Engineer: Which surface does this nanobody cover on its target, a RelE/ParE family toxin from a Pasteurellaceae type II toxin-antitoxin system? Both chains are numbered sequentially.

Target: MRIFKTKAFNKFAQKNHILDSELLEAVVRAEQGLIDTDLGGAIIKQRIAREGQGRSGGFRSFIFYRINENSYFVAGISKNARNNISAQELAALKKLAKAYAALTPQQIELQIQNRLFIEVLPEGKHE

Starting nanobody: QVQLQESGGGLVQAGGSLRLSCAASGNIDGDDYMGWYRQAPGKEREFVAAIAEAGISAYADSVKGRFTISRDNAKNTVYLQMNSLKPEDTAVYYCASGFFDYWGQGTQVTVSS

In silico complex, binder last:
Amino acid sequence: MRIFKTKAFNKFAQKNHILDSELLEAVVRAEQGLIDTDLGGAIIKQRIAREGQGRSGGFRSFIFYRINENSYFVAGISKNARNNISAQELAALKKLAKAYAALTPQQIELQIQNRLFIEVLPEGKHE
Amino acid sequence: QVQLQESGGGLVQAGGSLRLSCAASGNIDGDDYMGWYRQAPGKEREFVAAIAEAGISAYADSVKGRFTISRDNAKNTVYLQMNSLKPEDTAVYYCASGFFDYWGQGTQVTVSS
Repeated sequence: MRIFKTKAFNKFAQKNHILDSELLEAVVRAEQGLIDTDLGGAIIKQRIAREGQGRSGGFRSFIFYRINENSYFVAGISKNARNNISAQELAALKKLAKAYAALTPQQIELQIQNRLFIEVLPEGKHE
Repeated sequence: QVQLQESGGGLVQAGGSLRLSCAASGNIDGDDYMGWYRQAPGKEREFVAAIAEAGISAYADSVKGRFTISRDNAKNTVYLQMNSLKPEDTAVYYCASGFFDYWGQGTQVTVSS
């Protein structure tokens, strides 16, 4: 499975000092069947555990999960922010997730080249 | 915070076209997508179209093939090109950020028969 951050999520992660290892842990939990909220349509909401704060002290992310062997961190939410998603927003997200399923490998590579998708790698990330 | 400002609404005859714009200002970090929603009198607000920063777009079935969403990331602006308009497209159109629940004030589109 390849794991990506969108550019918007990457900026959120950098601002909040969220490590790639913490993002990988959230996906590993999902792979083990430990999904915090399953919204349907290949969309999950997953807590991001922070070193020194445990799981309850972390952030949450919407993830397009297991779309053609890829997962995408698409939005970050602090624990103190409203995390309610309206029925209309969820409908939009489900349509977008389906559009992600239509991406070819060539289209995905173009987004990486344009720095619109940033891959999450096991070796961690030095900025 | 994010501020959203719609423009481009108006009155048009059936079969006509309009182009809506939504300019975003402020800090939009953490939001991957922006979208258009609409609400006709006496009806619930409904999804119209959405576009991610990467240009990936999706549409409600009722508008697919007639409406085109696009964005200019440098200007933080999202557009909705509405072609082959029908009277049932008459509504207030709202621009929204999908993850932070930021909404514009809306712009009226009226399609006369």

Analyst: It covers the target's helical stretch from Gln88 to Tyr100, nearby strand residues including Phe62 and Val74, and an edge around Thr6 and Ala8. Every structure and outcome here is computed, not measured in a lab.

Engineer: Would A52L/S57T hurt the binder's predicted grip?

Analyst: Yes, it would weaken it. In CDR2, Leu52 reaches target Leu96 and Tyr100, while Thr57 only grazes target Ala99. Binder Asp32, Ala50 and Phe99 lose contacts, so added bulk may disturb the fit.

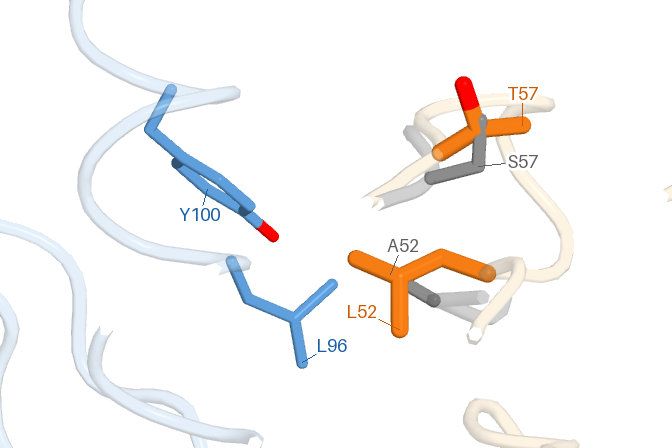
A52L/S57T beside target Leu96 and Tyr100, with old side chains gray, new ones orange and target residues blue. Here and below, any dashes link polar atoms that lie close in one sampled model; the text follows the consensus of the predictions, so the two can differ.

Engineer: Does S97L/G98P make the modelled binder stick better?

Analyst: No, it stays roughly level. In CDR3, position 97 remains uninvolved. Pro98 meets target Glu89 and forms a backbone hydrogen bond to target Arg82, without evident benefit.

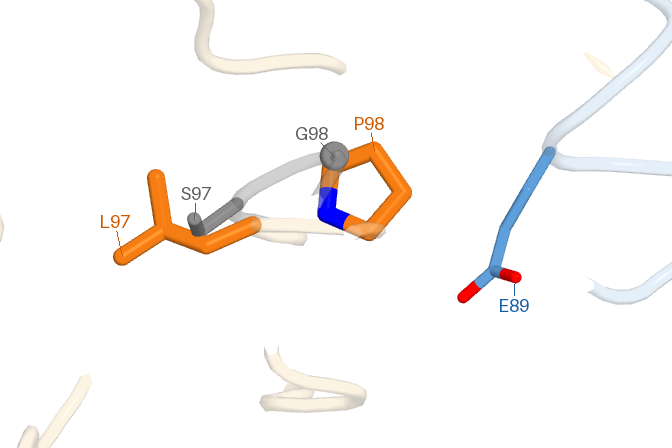
S97L/G98P near target Glu89.

Engineer: Is D29Y/A52S a predicted upgrade or downgrade?

Analyst: Neither, a sideways move. CDR1 position 29 has no stable contact before or after, and Ser52 gives up only a faint touch on target Tyr100.

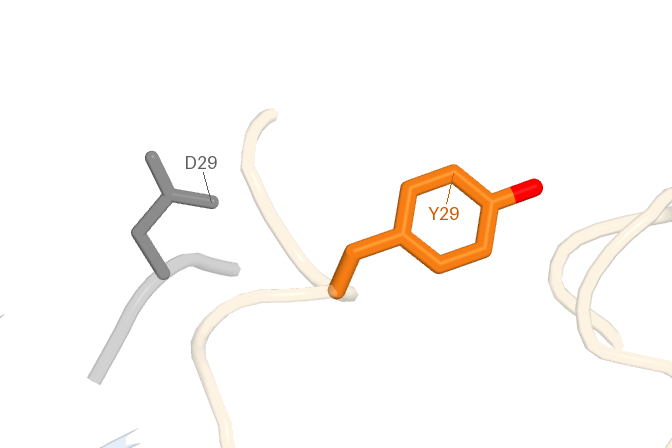
D29Y, with the old binder laid onto the new pose and no target residue close enough to draw.

Engineer: Would E53S/Y59K loosen the computed hold?

Analyst: Yes, it would. Ser53 lacks Glu53's hydrogen bond to the target's Ala8 backbone, a possible cause. Position 59 just brushes target Lys95 either way.

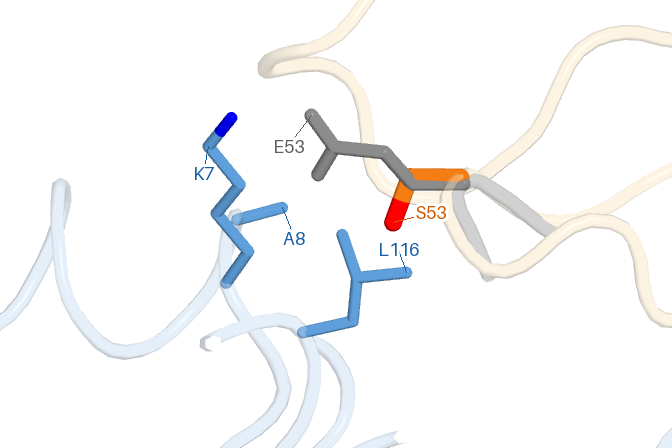
E53S near target Lys7, Ala8 and Leu116.

Engineer: Does D31Q/E53I improve predicted binding?

Analyst: No, it worsens it. Ile53 trades that same hydrogen bond for glancing contacts, Gln31 stays marginal, and binder Tyr37 leaves target Gln88. Neither substitution can be blamed alone.

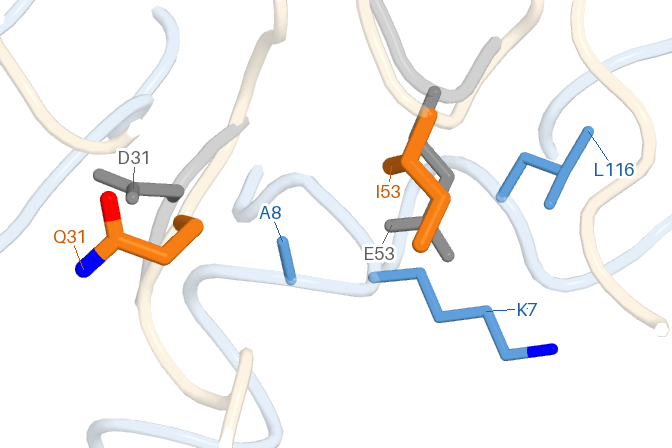
D31Q/E53I near target Lys7, Ala8 and Leu116.

Engineer: Where does Y59P/G98A land in the predictions, up or down?

Analyst: About level. Like their predecessors, Pro59 and Ala98 only skim target Lys95 and Glu89, respectively. The starting design remains the parent sequence.

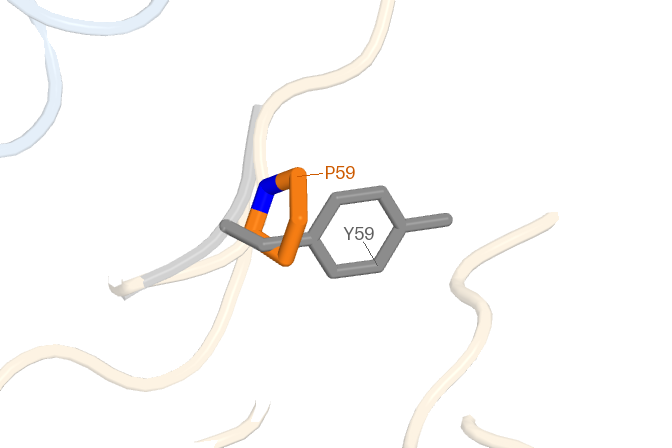
Y59P, with no target residue close enough to draw.

Engineer: Would D31I/Y33F hurt the modelled grip?

Analyst: No, it would improve it, and this becomes the parent sequence. In CDR1, Phe33 keeps Tyr33's contacts with target Leu93 and Leu96 and adds Phe64 and Val74. Shedding the hydroxyl plausibly suits this hydrophobic patch, though Ile31, still grazing target Ala8, may contribute.

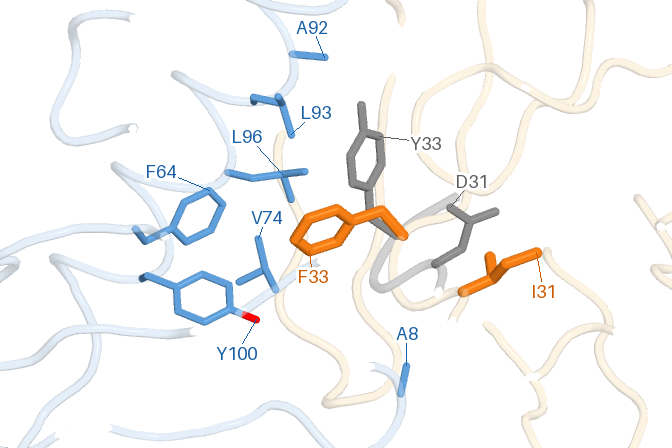
D31I/Y33F with target Ala8, Phe64, Val74, Leu93 and Leu96.

Engineer: Is F33L/A54M expected to stick better?

Analyst: No, far worse. Leu33 retains only target Leu96, suggesting the patch needs a ring's reach. Met54 also shifts from target Leu116 to Tyr100, Gln111 and Phe117, losing a backbone hydrogen bond to Gln111.

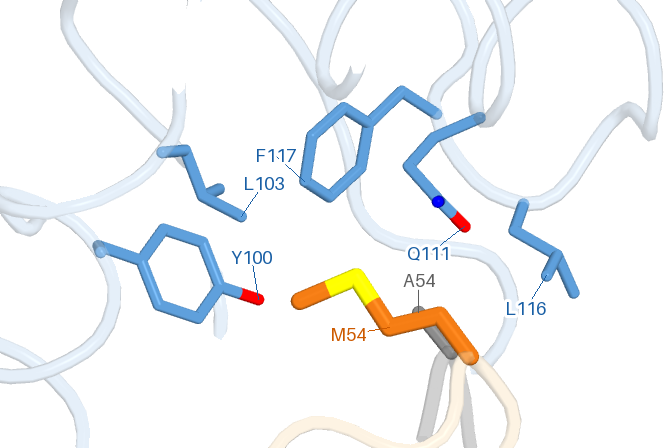
A54M among target Tyr100, Gln111, Leu116 and Phe117.

Engineer: Is N27Y/A54S a computed upgrade or downgrade?

Analyst: Neither. Tyr27 stays peripheral, and Ser54 keeps target Leu116 but drops the Gln111 bond. Binder Phe33 loses some packing, perhaps offset by binder Asp29's new salt bridge to target Lys15.

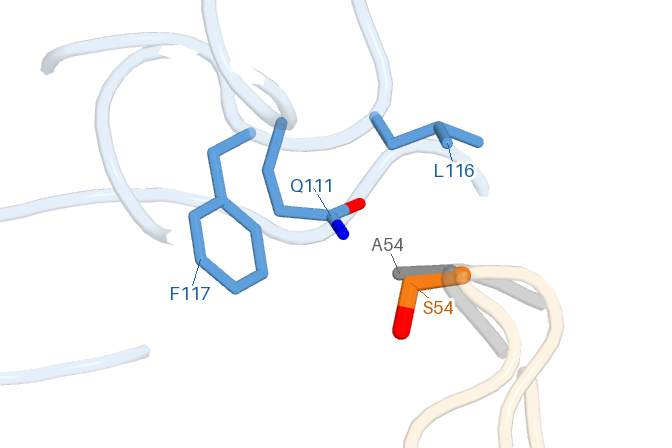
A54S near target Gln111, Leu116 and Phe117.

Engineer: Would A50G/F99R weaken predicted binding?

Analyst: Yes. Gly50 loses Ala50's contact with target Leu96. Arg99 gains hydrogen bonds and a salt bridge to target Glu89, but abandons Phe99's partners Ala75 and Leu93 and sits near the target's like-charged Arg82. Polar gains apparently cannot replace the hydrophobic packing.

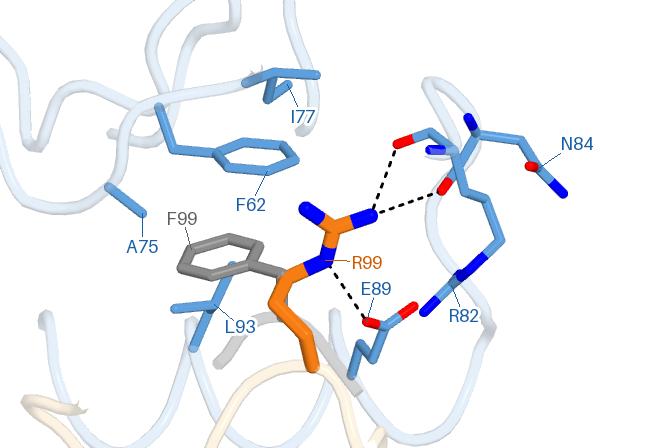
F99R among target Phe62, Ala75, Arg82, Glu89 and Leu93.

Engineer: Does G30L/D32T tighten the modelled hold?

Analyst: No, it loosens it. Leu30 gains packing against target Lys11 and Phe12, but Thr32 leaves target Thr6 and Ala8 for Ala75, and binder Phe33 loses target Phe64 and Val74. Those losses may dominate.

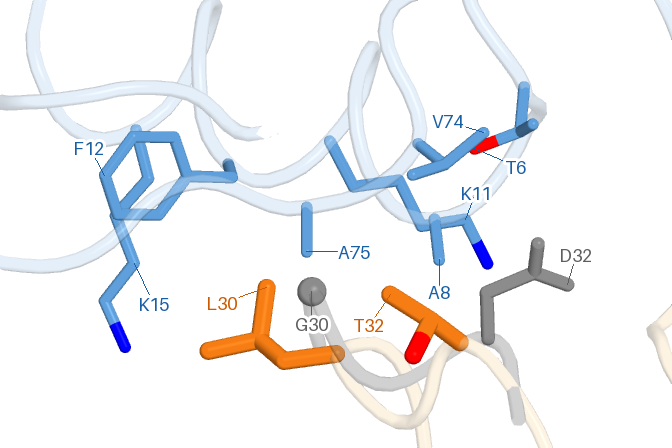
G30L/D32T near target Thr6, Ala8, Lys11, Phe12 and Ala75.

Engineer: Is G30I/E53G a predicted step up or down?

Analyst: Down. Ile30 only grazes target Ala8, Gly53 forfeits Glu53's contact with target Lys7, and binder Ala54 leaves target Leu116. Glycine may make CDR2 too flexible.

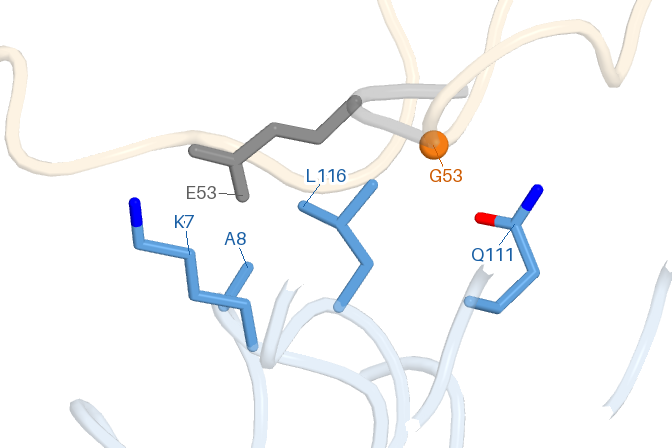
E53G near target Lys7, Ala8, Gln111 and Leu116.

Engineer: Would G30I/D32E hurt the expected grip?

Analyst: No, it would strengthen it, giving a new parent sequence. Ile30 now rests against target Lys11, Phe12 and Lys15. Glu32 keeps Asp32's packing and hydrogen bonds to target Thr6 and the Ala8 backbone, while binder Asp29 pairs with target Lys15. The longer acid may help seat the whole loop.

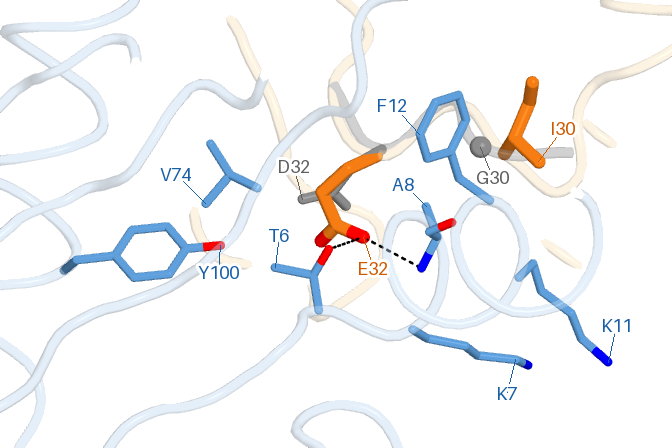
G30I/D32E beside target Thr6, Ala8, Lys11 and Phe12.

Engineer: Does D29I/I56L improve computed binding?

Analyst: No, it makes it much worse. Ile29 touches target Lys15 but cannot form the salt bridge. In CDR2, Leu56 keeps target Ala99, Tyr100 and Leu103 but loses Phe117. Both charge and shape may matter.

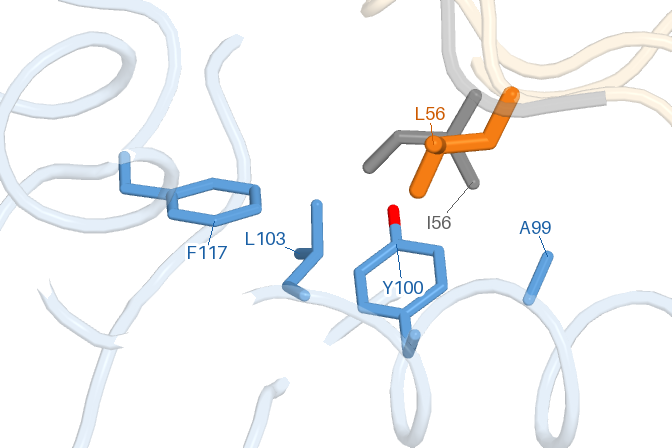
I56L beside target Ala99, Tyr100, Leu103 and Phe117.

Engineer: Is E53I/G98I a modelled upgrade or downgrade?

Analyst: An upgrade, and the new parent sequence. Ile53 exchanges a salt bridge with target Lys7 for packing against Ala8. Ile98 reaches target Leu93 where glycine had no stable contact, and binder Phe99 adds a backbone hydrogen bond to target Glu89. E53I appeared earlier in a losing variant, so its value may depend on context, or Ile98 may supply the gain.

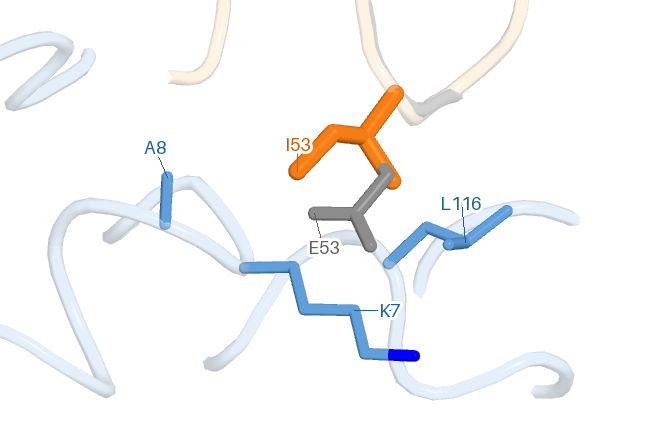
E53I near target Lys7, Ala8 and Leu116.

Engineer: Would D29E/E32I weaken the predicted hold?

Analyst: Yes, greatly. Glu29 keeps the charge yet loses the bridge to target Lys15. Ile32, whose side chain cannot hydrogen bond, leaves target Thr6 and Ala8 for Val74 and Ala75. Binder Ile30 also loses its packing, suggesting CDR1 comes unseated.

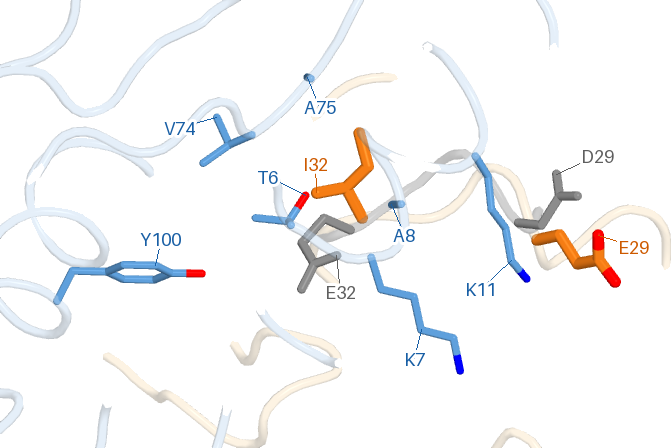
D29E/E32I near target Thr6, Ala8, Lys11, Val74 and Ala75.

Engineer: Is A52V/A54F predicted to stick better?

Analyst: No, worse. Val52 presses on target Tyr100, and Phe54 spreads beyond target Leu116 to Tyr100, Leu103, Gln111 and Phe117. But CDR1 loses its Lys15 salt bridge and Thr6 hydrogen bond to the target, so bulk here may displace that loop.

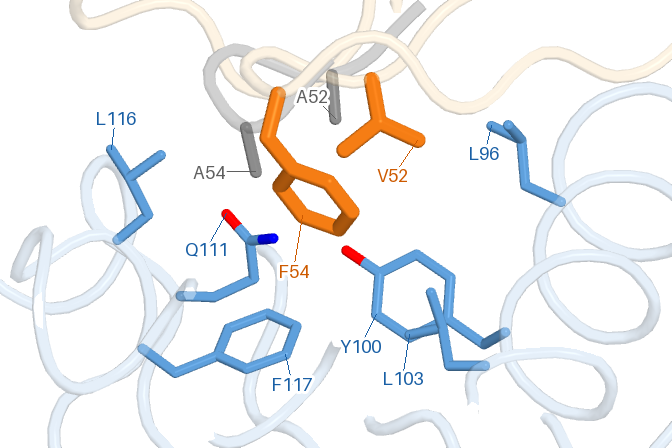
A52V/A54F among target Tyr100, Leu103, Gln111, Leu116 and Phe117.

Engineer: Is A58Y/I98M a computed upgrade or downgrade?

Analyst: A large downgrade. Met98 keeps target Leu93 and adds Ala92, but Tyr58 loses Ala58's contact with target Leu96. Framework Tyr37 and Asp61 release target Gln88 and Lys95, so the ring may pry the binder off the helix.

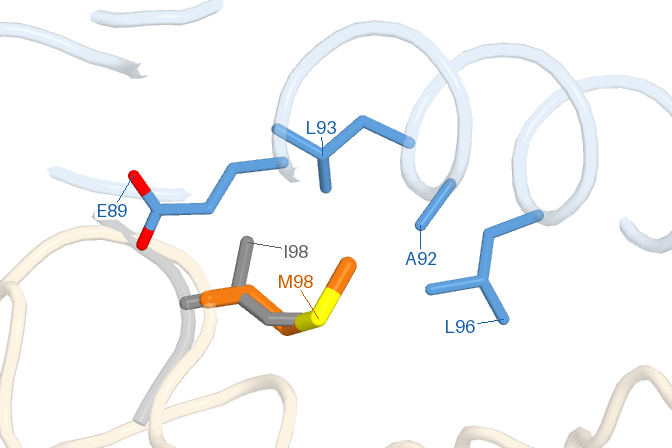
I98M near target Glu89, Ala92, Leu93 and Leu96.

Engineer: Which design comes out best?

Analyst: The one carrying G30I/D31I/D32E/Y33F/E53I/G98I. It is predicted to bind far better than the start, with a confidently modelled interface.

Final nanobody: QVQLQESGGGLVQAGGSLRLSCAASGNIDIIEFMGWYRQAPGKEREFVAAIAIAGISAYADSVKGRFTISRDNAKNTVYLQMNSLKPEDTAVYYCASIFFDYWGQGTQVTVSS

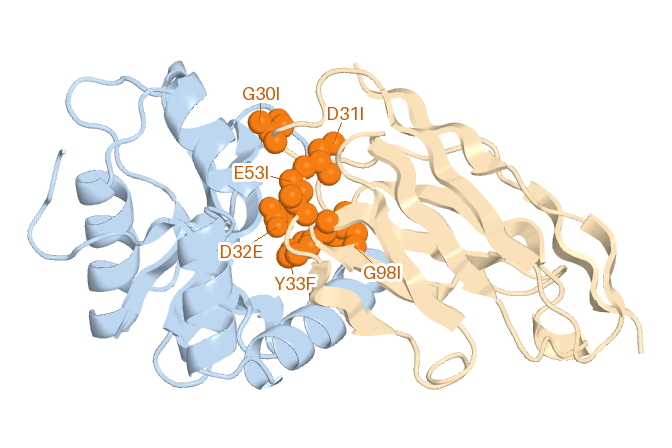
The final complex, with target pale blue, binder pale orange and side chains differing from the start as orange spheres.

Engineer: What does this target want from a binder?

Analyst: The predictions favor a hydrophobic center: binder Phe33, Ile98 and Phe99 around target Leu93 and the adjoining strands, with Ile56 against target Tyr100, Leu103 and Phe117. At the edge, they favor binder Glu32 bonding to target Thr6 and Ala8, Asp29 pairing with target Lys15, and Ile30 against target Phe12. Framework Tyr37, Arg45, Phe47 and Asp61 line the target helix, though no variant alters them.

They also favor alanine at binder position 50 and small side chains at 52, 54 and 58. Variants with bulk at those three positions, without a ring at 33 or 99, or without the acid at 32 all fare worse, even when they add contacts. Since substitutions come in pairs, each single-position preference remains an inference.